# Side-chain substitutions in a nanobody against an Asticcacaulis protein

The target was a regulator of ribonuclease activity B domain-containing protein from an unclassified Asticcacaulis, possibly represented here by a single domain. Its binding site combined a helical surface, strands bearing acidic and hydrophobic side chains, and neighbouring loops. The binder was a 118-residue nanobody, whose three variable loops are called CDR1, CDR2 and CDR3.

Target sequence: MMKTIAVTAVLALACGLPAYAQDKAAPSASEALFADMKAHAPWDTSGDLLWTFYFVGPDKADLQAVASLLAAKGYTVVDIRLQDNADKAAPALLQLQVEKVEHLTPAKLDAREQELYTLAEGHGEVLYDGMDVGPAQ

Starting nanobody: QVQLQESGGGLVQAGGSLRLSCAASAAISIFRYVGWYRQAPGKERAAAAAARGPRRTYAADSVKGRFTISRDNAKNTVYLQMNSLKPEDTAVYYCAARPYYSSELDYWGQGTQVTVSS

Co-folded model of the target and the binder:
Amino acid sequence: MMKTIAVTAVLALACGLPAYAQDKAAPSASEALFADMKAHAPWDTSGDLLWTFYFVGPDKADLQAVASLLAAKGYTVVDIRLQDNADKAAPALLQLQVEKVEHLTPAKLDAREQELYTLAEGHGEVLYDGMDVGPAQ
Amino acid sequence: QVQLQESGGGLVQAGGSLRLSCAASAAISIFRYVGWYRQAPGKERAAAAAARGPRRTYAADSVKGRFTISRDNAKNTVYLQMNSLKPEDTAVYYCAARPYYSSELDYWGQGTQVTVSS
Repeated sequence: MMKTIAVTAVLALACGLPAYAQDKAAPSASEALFADMKAHAPWDTSGDLLWTFYFVGPDKADLQAVASLLAAKGYTVVDIRLQDNADKAAPALLQLQVEKVEHLTPAKLDAREQELYTLAEGHGEVLYDGMDVGPAQ
Repeated sequence: QVQLQESGGGLVQAGGSLRLSCAASAAISIFRYVGWYRQAPGKERAAAAAARGPRRTYAADSVKGRFTISRDNAKNTVYLQMNSLKPEDTAVYYCAARPYYSSELDYWGQGTQVTVSS
């Protein structure tokens, strides 16, 4: 058995089953989030989770229009309120909060966020302001 | 556990600049919030600047226009560029972060001292 072939094949086996992303592109931001959440979140991360999505803007009517479209797509509209200073450095904008309980994968989260960016771009000065994730119950 | 380590503090004259670094032991893209907090002698800790998600940044009114937060995802590092420093900016500066799956600022560095002399 040739050591060079075995080393190259073992590199494919030993490193070709590399325990880390040596032969792969770095994980996406969503892949990193899911991996870290599974390792560290203080609740069960399997199955359906509560996904919360935020939109911000100066005009309540634009946020109400976004809320109506999302409600028609099965989101729960939580409220539209002035963003508080709980985050300490956040500017005071109006904020729409919506929720959906669902099972997402990294790829589905990426697609969902792209849809939400596109939705916001169609509504004046509305910005998609990211999400949070928590236990379904 | 994610670890945060600050560096770049020190002594600087008024009008000068410093850049603080916050190195994370995990991808910084996991943070809904990452921010710089400061505590001056005899005062409560207060936010100086923060990043919220991938796109939004803020600064407290007292530092707006002078302090800028930024990220380098490849280095898992968050920066605070501090320009036009004033003696009242003298404080211990802390890096803090909140993951997308948490409701609290779960991760804090140990702090780095910034001293601005007149």

Residues are numbered sequentially along each chain, not by an antibody convention. All structures and outcomes came from computation, not from experiment. Each candidate carried substitutions in the nanobody and was built on, and compared with, the best design so far, called the reference.

## 1. Arginine 32 to glutamate

With arginine 32 changed to glutamate, the binder was predicted to fall far short of the reference. In CDR1, Arg32 had formed a salt bridge with target Asp129, hydrogen-bonded to the backbone of Asp129 and Met131, and lain against Asp132. The candidate had no reliable pose. Glutamate probably could not replace those bonds and was repelled by the aspartates.

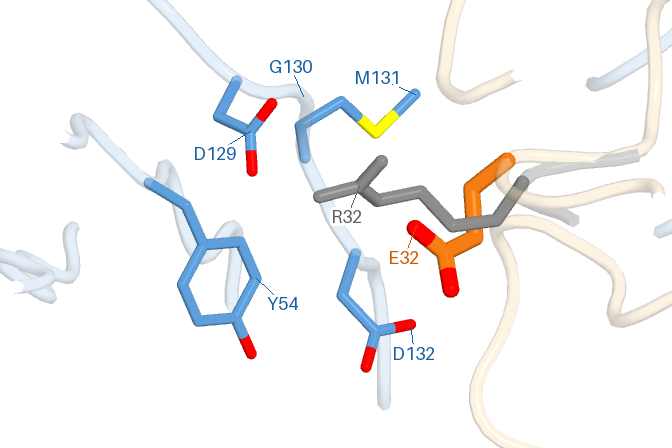
Arginine 32 to glutamate near target Asp129, Met131 and Asp132, with the old side chain gray, the new one orange and target residues blue. Dashes in these pictures mark polar contacts in a single prediction; the text follows the consensus of the predictions, so the two can differ.

## 2. Tyrosine 33 to glycine

Predicted binding after changing tyrosine 33 to glycine was weaker. This CDR1 ring had rested on target Asp87, and the candidate could not be placed with confidence. Glycine removes the side chain and frees the backbone, which may have loosened the loop.

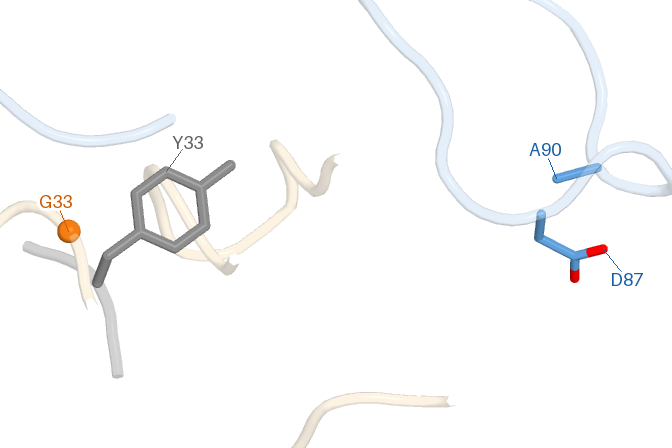
Tyrosine 33 to glycine near target Asp87 and Ala90.

## 3. Alanine 27 to tryptophan and arginine 32 to phenylalanine

In the variant combining alanine 27 to tryptophan with arginine 32 to phenylalanine, the modelled interaction was greatly weakened. No dependable pose emerged. In CDR1, Ala27 had only grazed target Ala32, whereas Arg32 had made polar bonds that phenylalanine cannot form. Their loss was a plausible cause, but the two substitutions were not separated.

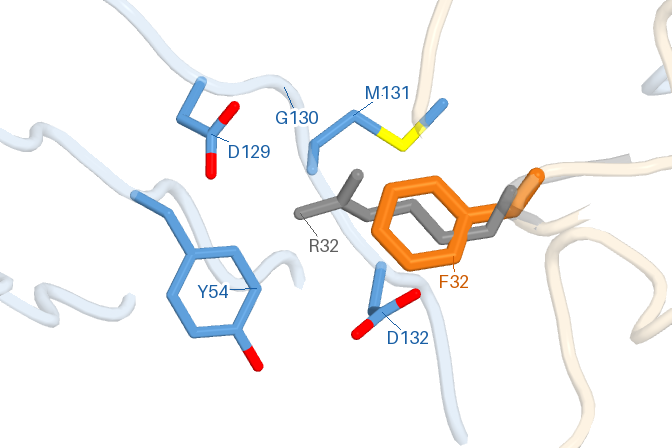
Arginine 32 to phenylalanine, laid onto the reference pose, near target Asp129, Met131 and Asp132.

## 4. Isoleucine 30 to tryptophan

The predicted verdict on isoleucine 30 to tryptophan was a severely impaired binder. Ile30, in CDR1, had fitted against Ala32 and Asp36 on a target helix. The candidate's placement was uncertain, perhaps because the large indole ring did not suit that space.

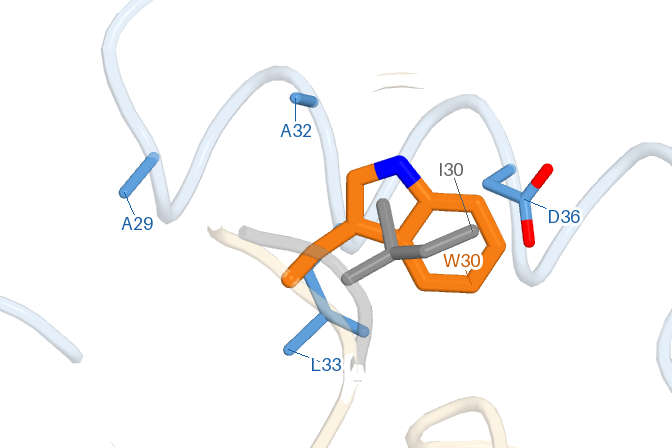
Isoleucine 30 to tryptophan, laid onto the reference pose, beside target Ala32, Leu33 and Asp36.

## 5. Isoleucine 30 to leucine

The isoleucine 30 to leucine variant was expected to lose much of its affinity. It too lacked a reliable pose. Leucine has the same size and similar hydrophobicity but branches farther from the backbone. The fit against target Ala32 and Asp36 therefore seemed to depend on shape as well as volume.

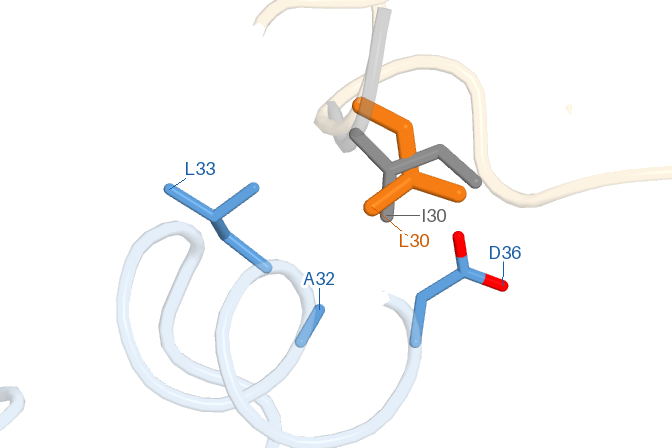
Isoleucine 30 to leucine beside target Ala32, Leu33 and Asp36.

## 6. Tyrosine 101 to phenylalanine

When tyrosine 101 to phenylalanine was modelled, it came out far behind the reference. In CDR3, Tyr101 had nestled among target Leu33, Asp36, Met37, His40, Ala41 and Trp43, with a hydrogen bond to Asp36. Phenylalanine lacks only the hydroxyl, yet no convincing pose remained, suggesting that this bond helped seat the ring.

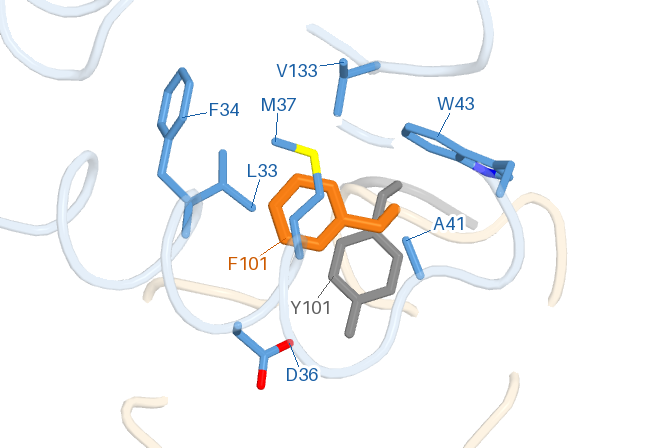
Tyrosine 101 to phenylalanine, laid onto the reference pose, among target Leu33, Asp36, Met37 and Trp43.

## 7. Tyrosine 58 to valine and aspartate 106 to asparagine

With tyrosine 58 to valine and aspartate 106 to asparagine in place, the binder was predicted to outperform the reference. Val58, in CDR2, touched target Ala89 and Ala90 as tyrosine had. Position 106, in CDR3, had no lasting target contact before or after. Removing a negative charge may have suited the acidic site, but the contacts did not explain the gain, and neither substitution could be credited alone. Both were carried forward.

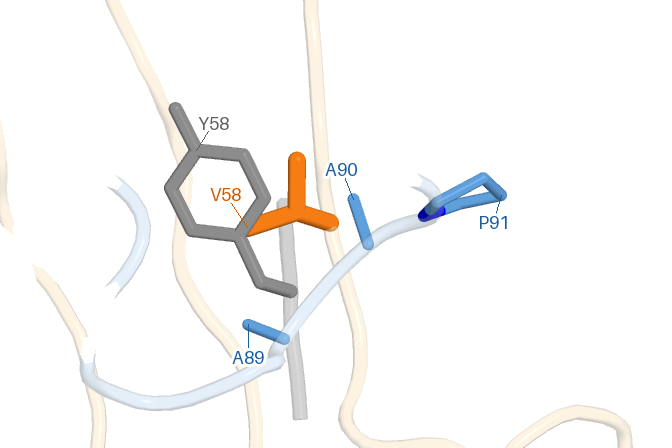
Tyrosine 58 to valine beside target Ala89, Ala90 and Pro91.

## 8. Tyrosine 33 to lysine

Predicted binding after changing tyrosine 33 to lysine was about the same. In the current reference, Tyr33 only brushed target Asp87, and lysine made no persistent contact. The ring thus appeared dispensable, and the earlier glycine result may have reflected backbone flexibility. The reference kept tyrosine.

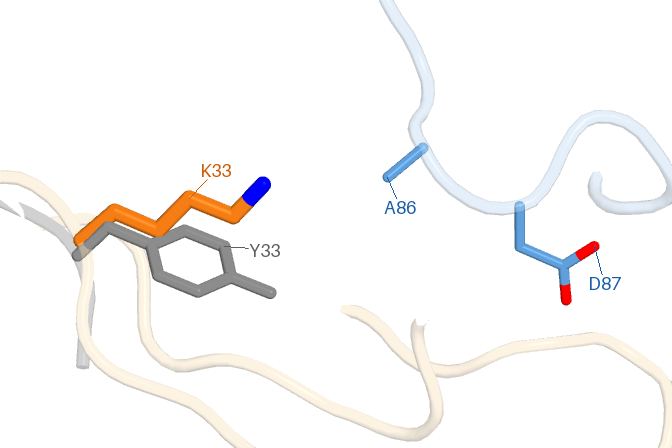
Tyrosine 33 to lysine near target Ala86 and Asp87.

## 9. Serine 29 to asparagine

In the serine 29 to asparagine variant, the computed interaction was weakened. Both side chains at this CDR1 position lay against target Ala29, and binder Arg56 gained a contact with target Val56. The contacts did not account for the decline, although the larger amide may have fitted the helix less well.

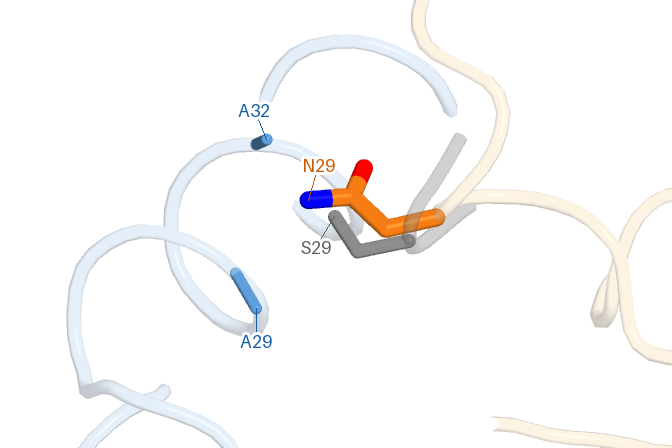
Serine 29 to asparagine beside target Ala29 and Ala32.

## 10. Isoleucine 30 to glutamate and arginine 56 to tyrosine

For isoleucine 30 to glutamate together with arginine 56 to tyrosine, the predicted verdict was a badly impaired binder. Its pose was unresolved. The first substitution put an acid where Ile30 had met target Ala32 and Asp36. The second removed a salt bridge from CDR2 to target Asp129. Either or both could have been responsible.

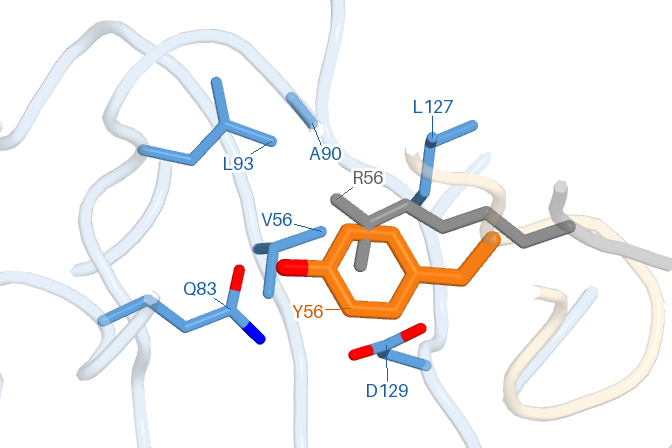
Arginine 56 to tyrosine, laid onto the reference pose, near target Gln83, Leu127 and Asp129.

## 11. Proline 99 to valine

The proline 99 to valine variant was predicted to gain affinity. Neither residue at this CDR3 position held a steady target contact, so the interface offered no direct explanation. Releasing proline's backbone constraint may have helped the binder's adjacent Tyr100 and Tyr101 settle. This candidate became the reference.

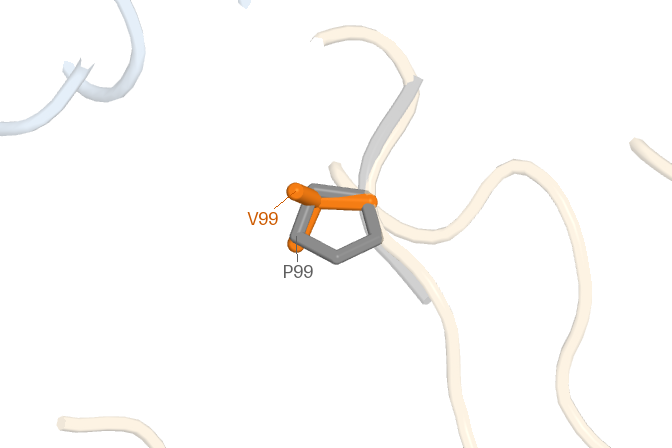
Proline 99 to valine, with no target residue close enough to be drawn.

## 12. Serine 103 to arginine

When serine 103 to arginine was modelled, it came out ahead of the reference. Ser103, in CDR3, had made no stable contact with the target. Arginine reached across to form a hydrogen bond with target Tyr54 and a salt bridge with Asp132. Its length and positive charge probably explained the gain, and it was carried forward.

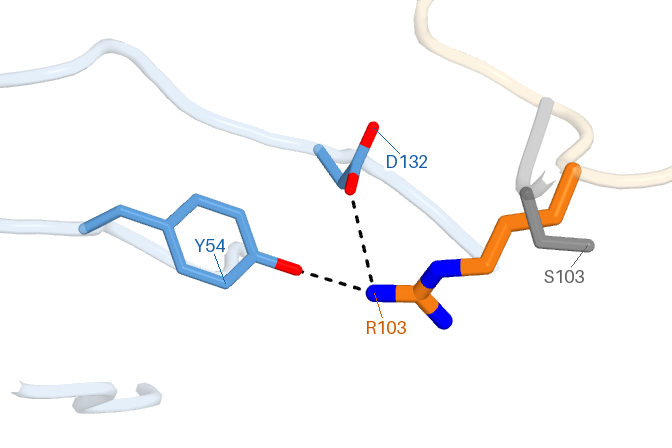
Serine 103 to arginine beside target Tyr54 and Asp132.

## 13. Arginine 32 to leucine

With arginine 32 changed to leucine, the binder was predicted to perform far below the reference. No trustworthy pose was found. Leucine could supply neither the salt bridge to target Asp129 nor the hydrogen bonds to the backbone of Asp129 and Met131. Because leucine is neutral, repulsion alone seemed insufficient to explain this position's sensitivity.

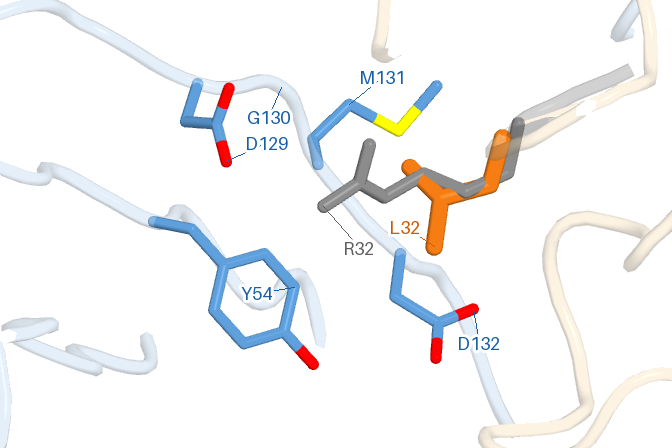
Arginine 32 to leucine near target Asp129, Met131 and Asp132.

## 14. Arginine 32 to histidine

Predicted binding after changing arginine 32 to histidine was much weaker. Histidine kept a hydrogen bond to the backbone of target Met131 but lost both bonds to Asp129. Binder Arg56 also lost its packing against target Asp129, as did binder Ser102 against target Pro42. A shorter, mostly neutral side chain apparently could do only part of arginine's job.

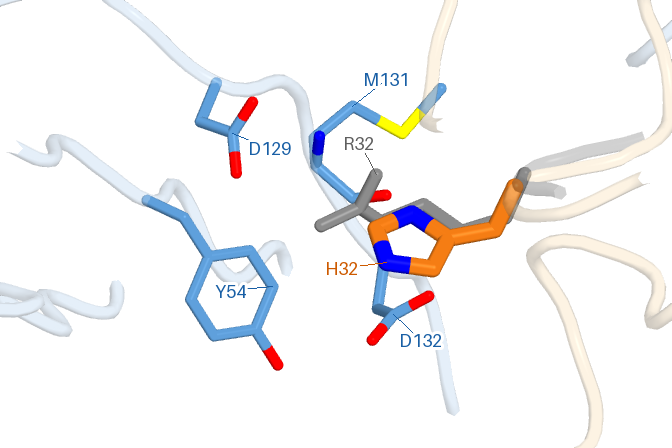
Arginine 32 to histidine near target Tyr54, Asp129 and Met131.

## 15. Leucine 105 to asparagine

In the leucine 105 to asparagine variant, the modelled interaction was weakened. Leu105, in CDR3, had lain against target Pro42, and asparagine did not. Binder Ser102 also left that proline, and Arg103 lost its hydrogen bond to target Tyr54, although binder Arg32 now touched Tyr54. The hydrophobic contact probably helped hold this stretch of CDR3 in place.

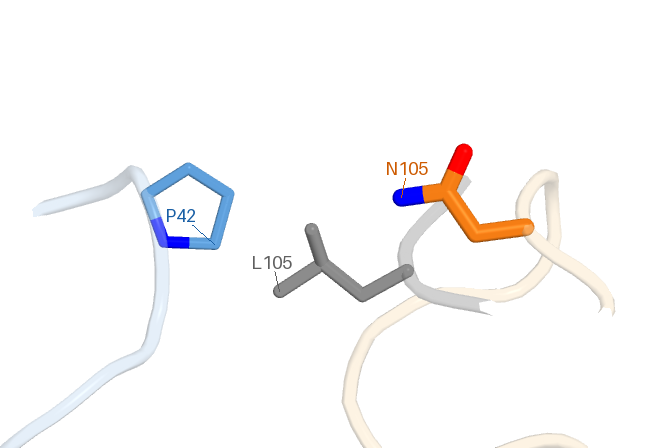
Leucine 105 to asparagine near target Pro42.

## 16. Arginine 56 to glutamate

The predicted verdict on arginine 56 to glutamate was an impaired binder. Arg56 had rested on target Leu127 and Asp129, forming a salt bridge with the latter. Glutamate instead brought a negative charge close to Asp129. Attraction had presumably become repulsion, which a new contact between binder Arg32 and target Tyr54 did not offset.

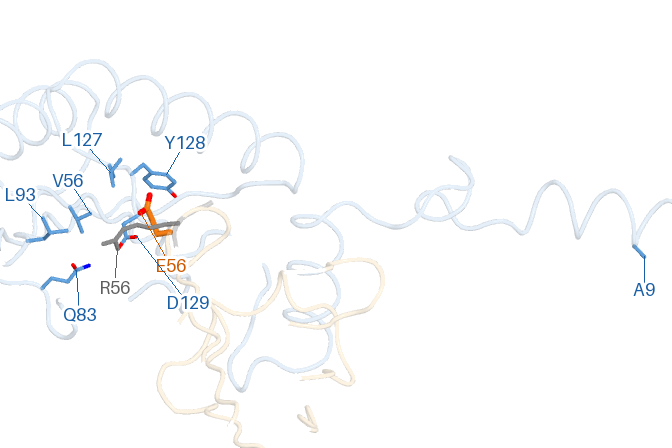
Arginine 56 to glutamate near target Val56, Leu127 and Asp129.

## 17. Alanine 27 to arginine and tyrosine 100 to phenylalanine

The variant pairing alanine 27 to arginine with tyrosine 100 to phenylalanine was expected to lose a great deal of affinity. Arg27 lay against target Ala32, which alanine had scarcely reached. Phe100, in CDR3, preserved tyrosine's contacts with target Leu33 and Met131 and its backbone hydrogen bond to Val133. Elsewhere, binder Arg56 and Ser102 lost packing against target Asp129 and Pro42, respectively. These modest changes did not readily explain so large a decline, and neither substitution could be singled out.

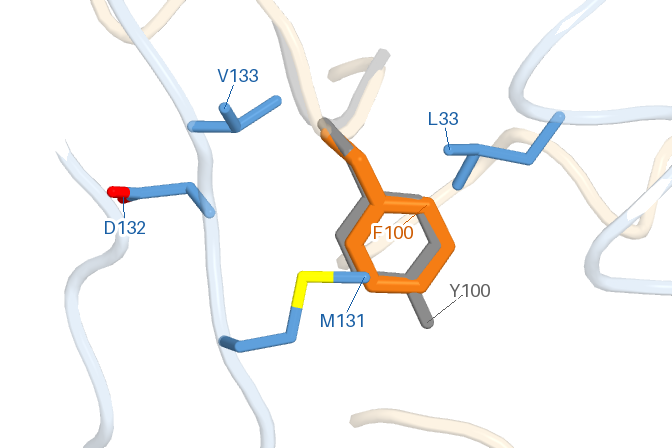
Tyrosine 100 to phenylalanine beside target Leu33, Met131 and Val133.

## 18. Leucine 105 to aspartate

When leucine 105 to aspartate was modelled, it finished far behind the reference. As with asparagine, binder positions 105 and 102 lost contact with target Pro42, and Arg103 lost its bond to target Tyr54. Binder Arg32 gained contact with target Tyr54 and a salt bridge to Asp132, without compensating. The larger penalty may have come from adding negative charge near an acidic site.

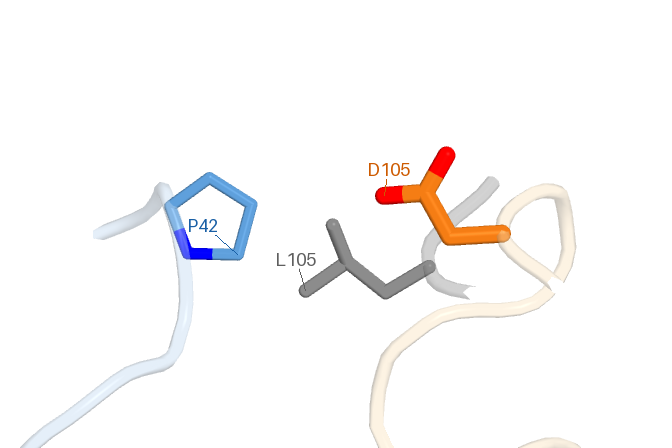
Leucine 105 to aspartate near target Pro42.

## The final design and what the target favored

Candidate 12 was the best overall and was predicted to bind far better than the starting nanobody, with a confidently modelled interface. It carried tyrosine 58 to valine, proline 99 to valine, serine 103 to arginine and aspartate 106 to asparagine.

Final nanobody: QVQLQESGGGLVQAGGSLRLSCAASAAISIFRYVGWYRQAPGKERAAAAAARGPRRTVAADSVKGRFTISRDNAKNTVYLQMNSLKPEDTAVYYCAARVYYSRELNYWGQGTQVTVSS

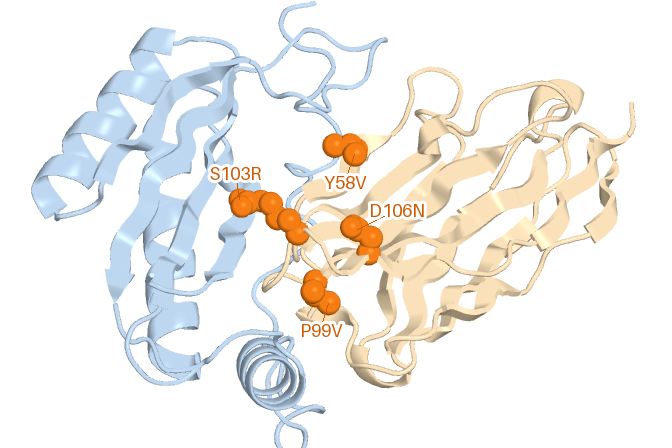
The whole final complex, with the target pale blue, the binder pale orange and side chains that differ from the start as orange spheres.

The predictions favored long, positive side chains facing the target's acidic strand residues. Binder Arg32, Arg52 and Arg56 paired with target Asp129, while binder Arg98 and Arg103 paired with target Asp132. Arg32, which also bonded to the target backbone, tolerated none of the replacements tried.

Against the target helix, the predictions favored precise shapes in the binder: a small serine at 29, isoleucine at 30, and tyrosine at 101 with its hydroxyl available to target Asp36. Binder Tyr100 covered target Leu33 and Met131, though the need for its hydroxyl remained unsettled. Target Pro42 was best met by hydrophobic leucine at binder position 105. Away from direct contact, valine was preferred to proline at binder position 99.

The changes to avoid in the binder, by these predictions, were acids at 32, 56 or 105, a polar amide at 29 or 105, glycine at 33, and even the conservative replacement of Ile30 or Tyr101.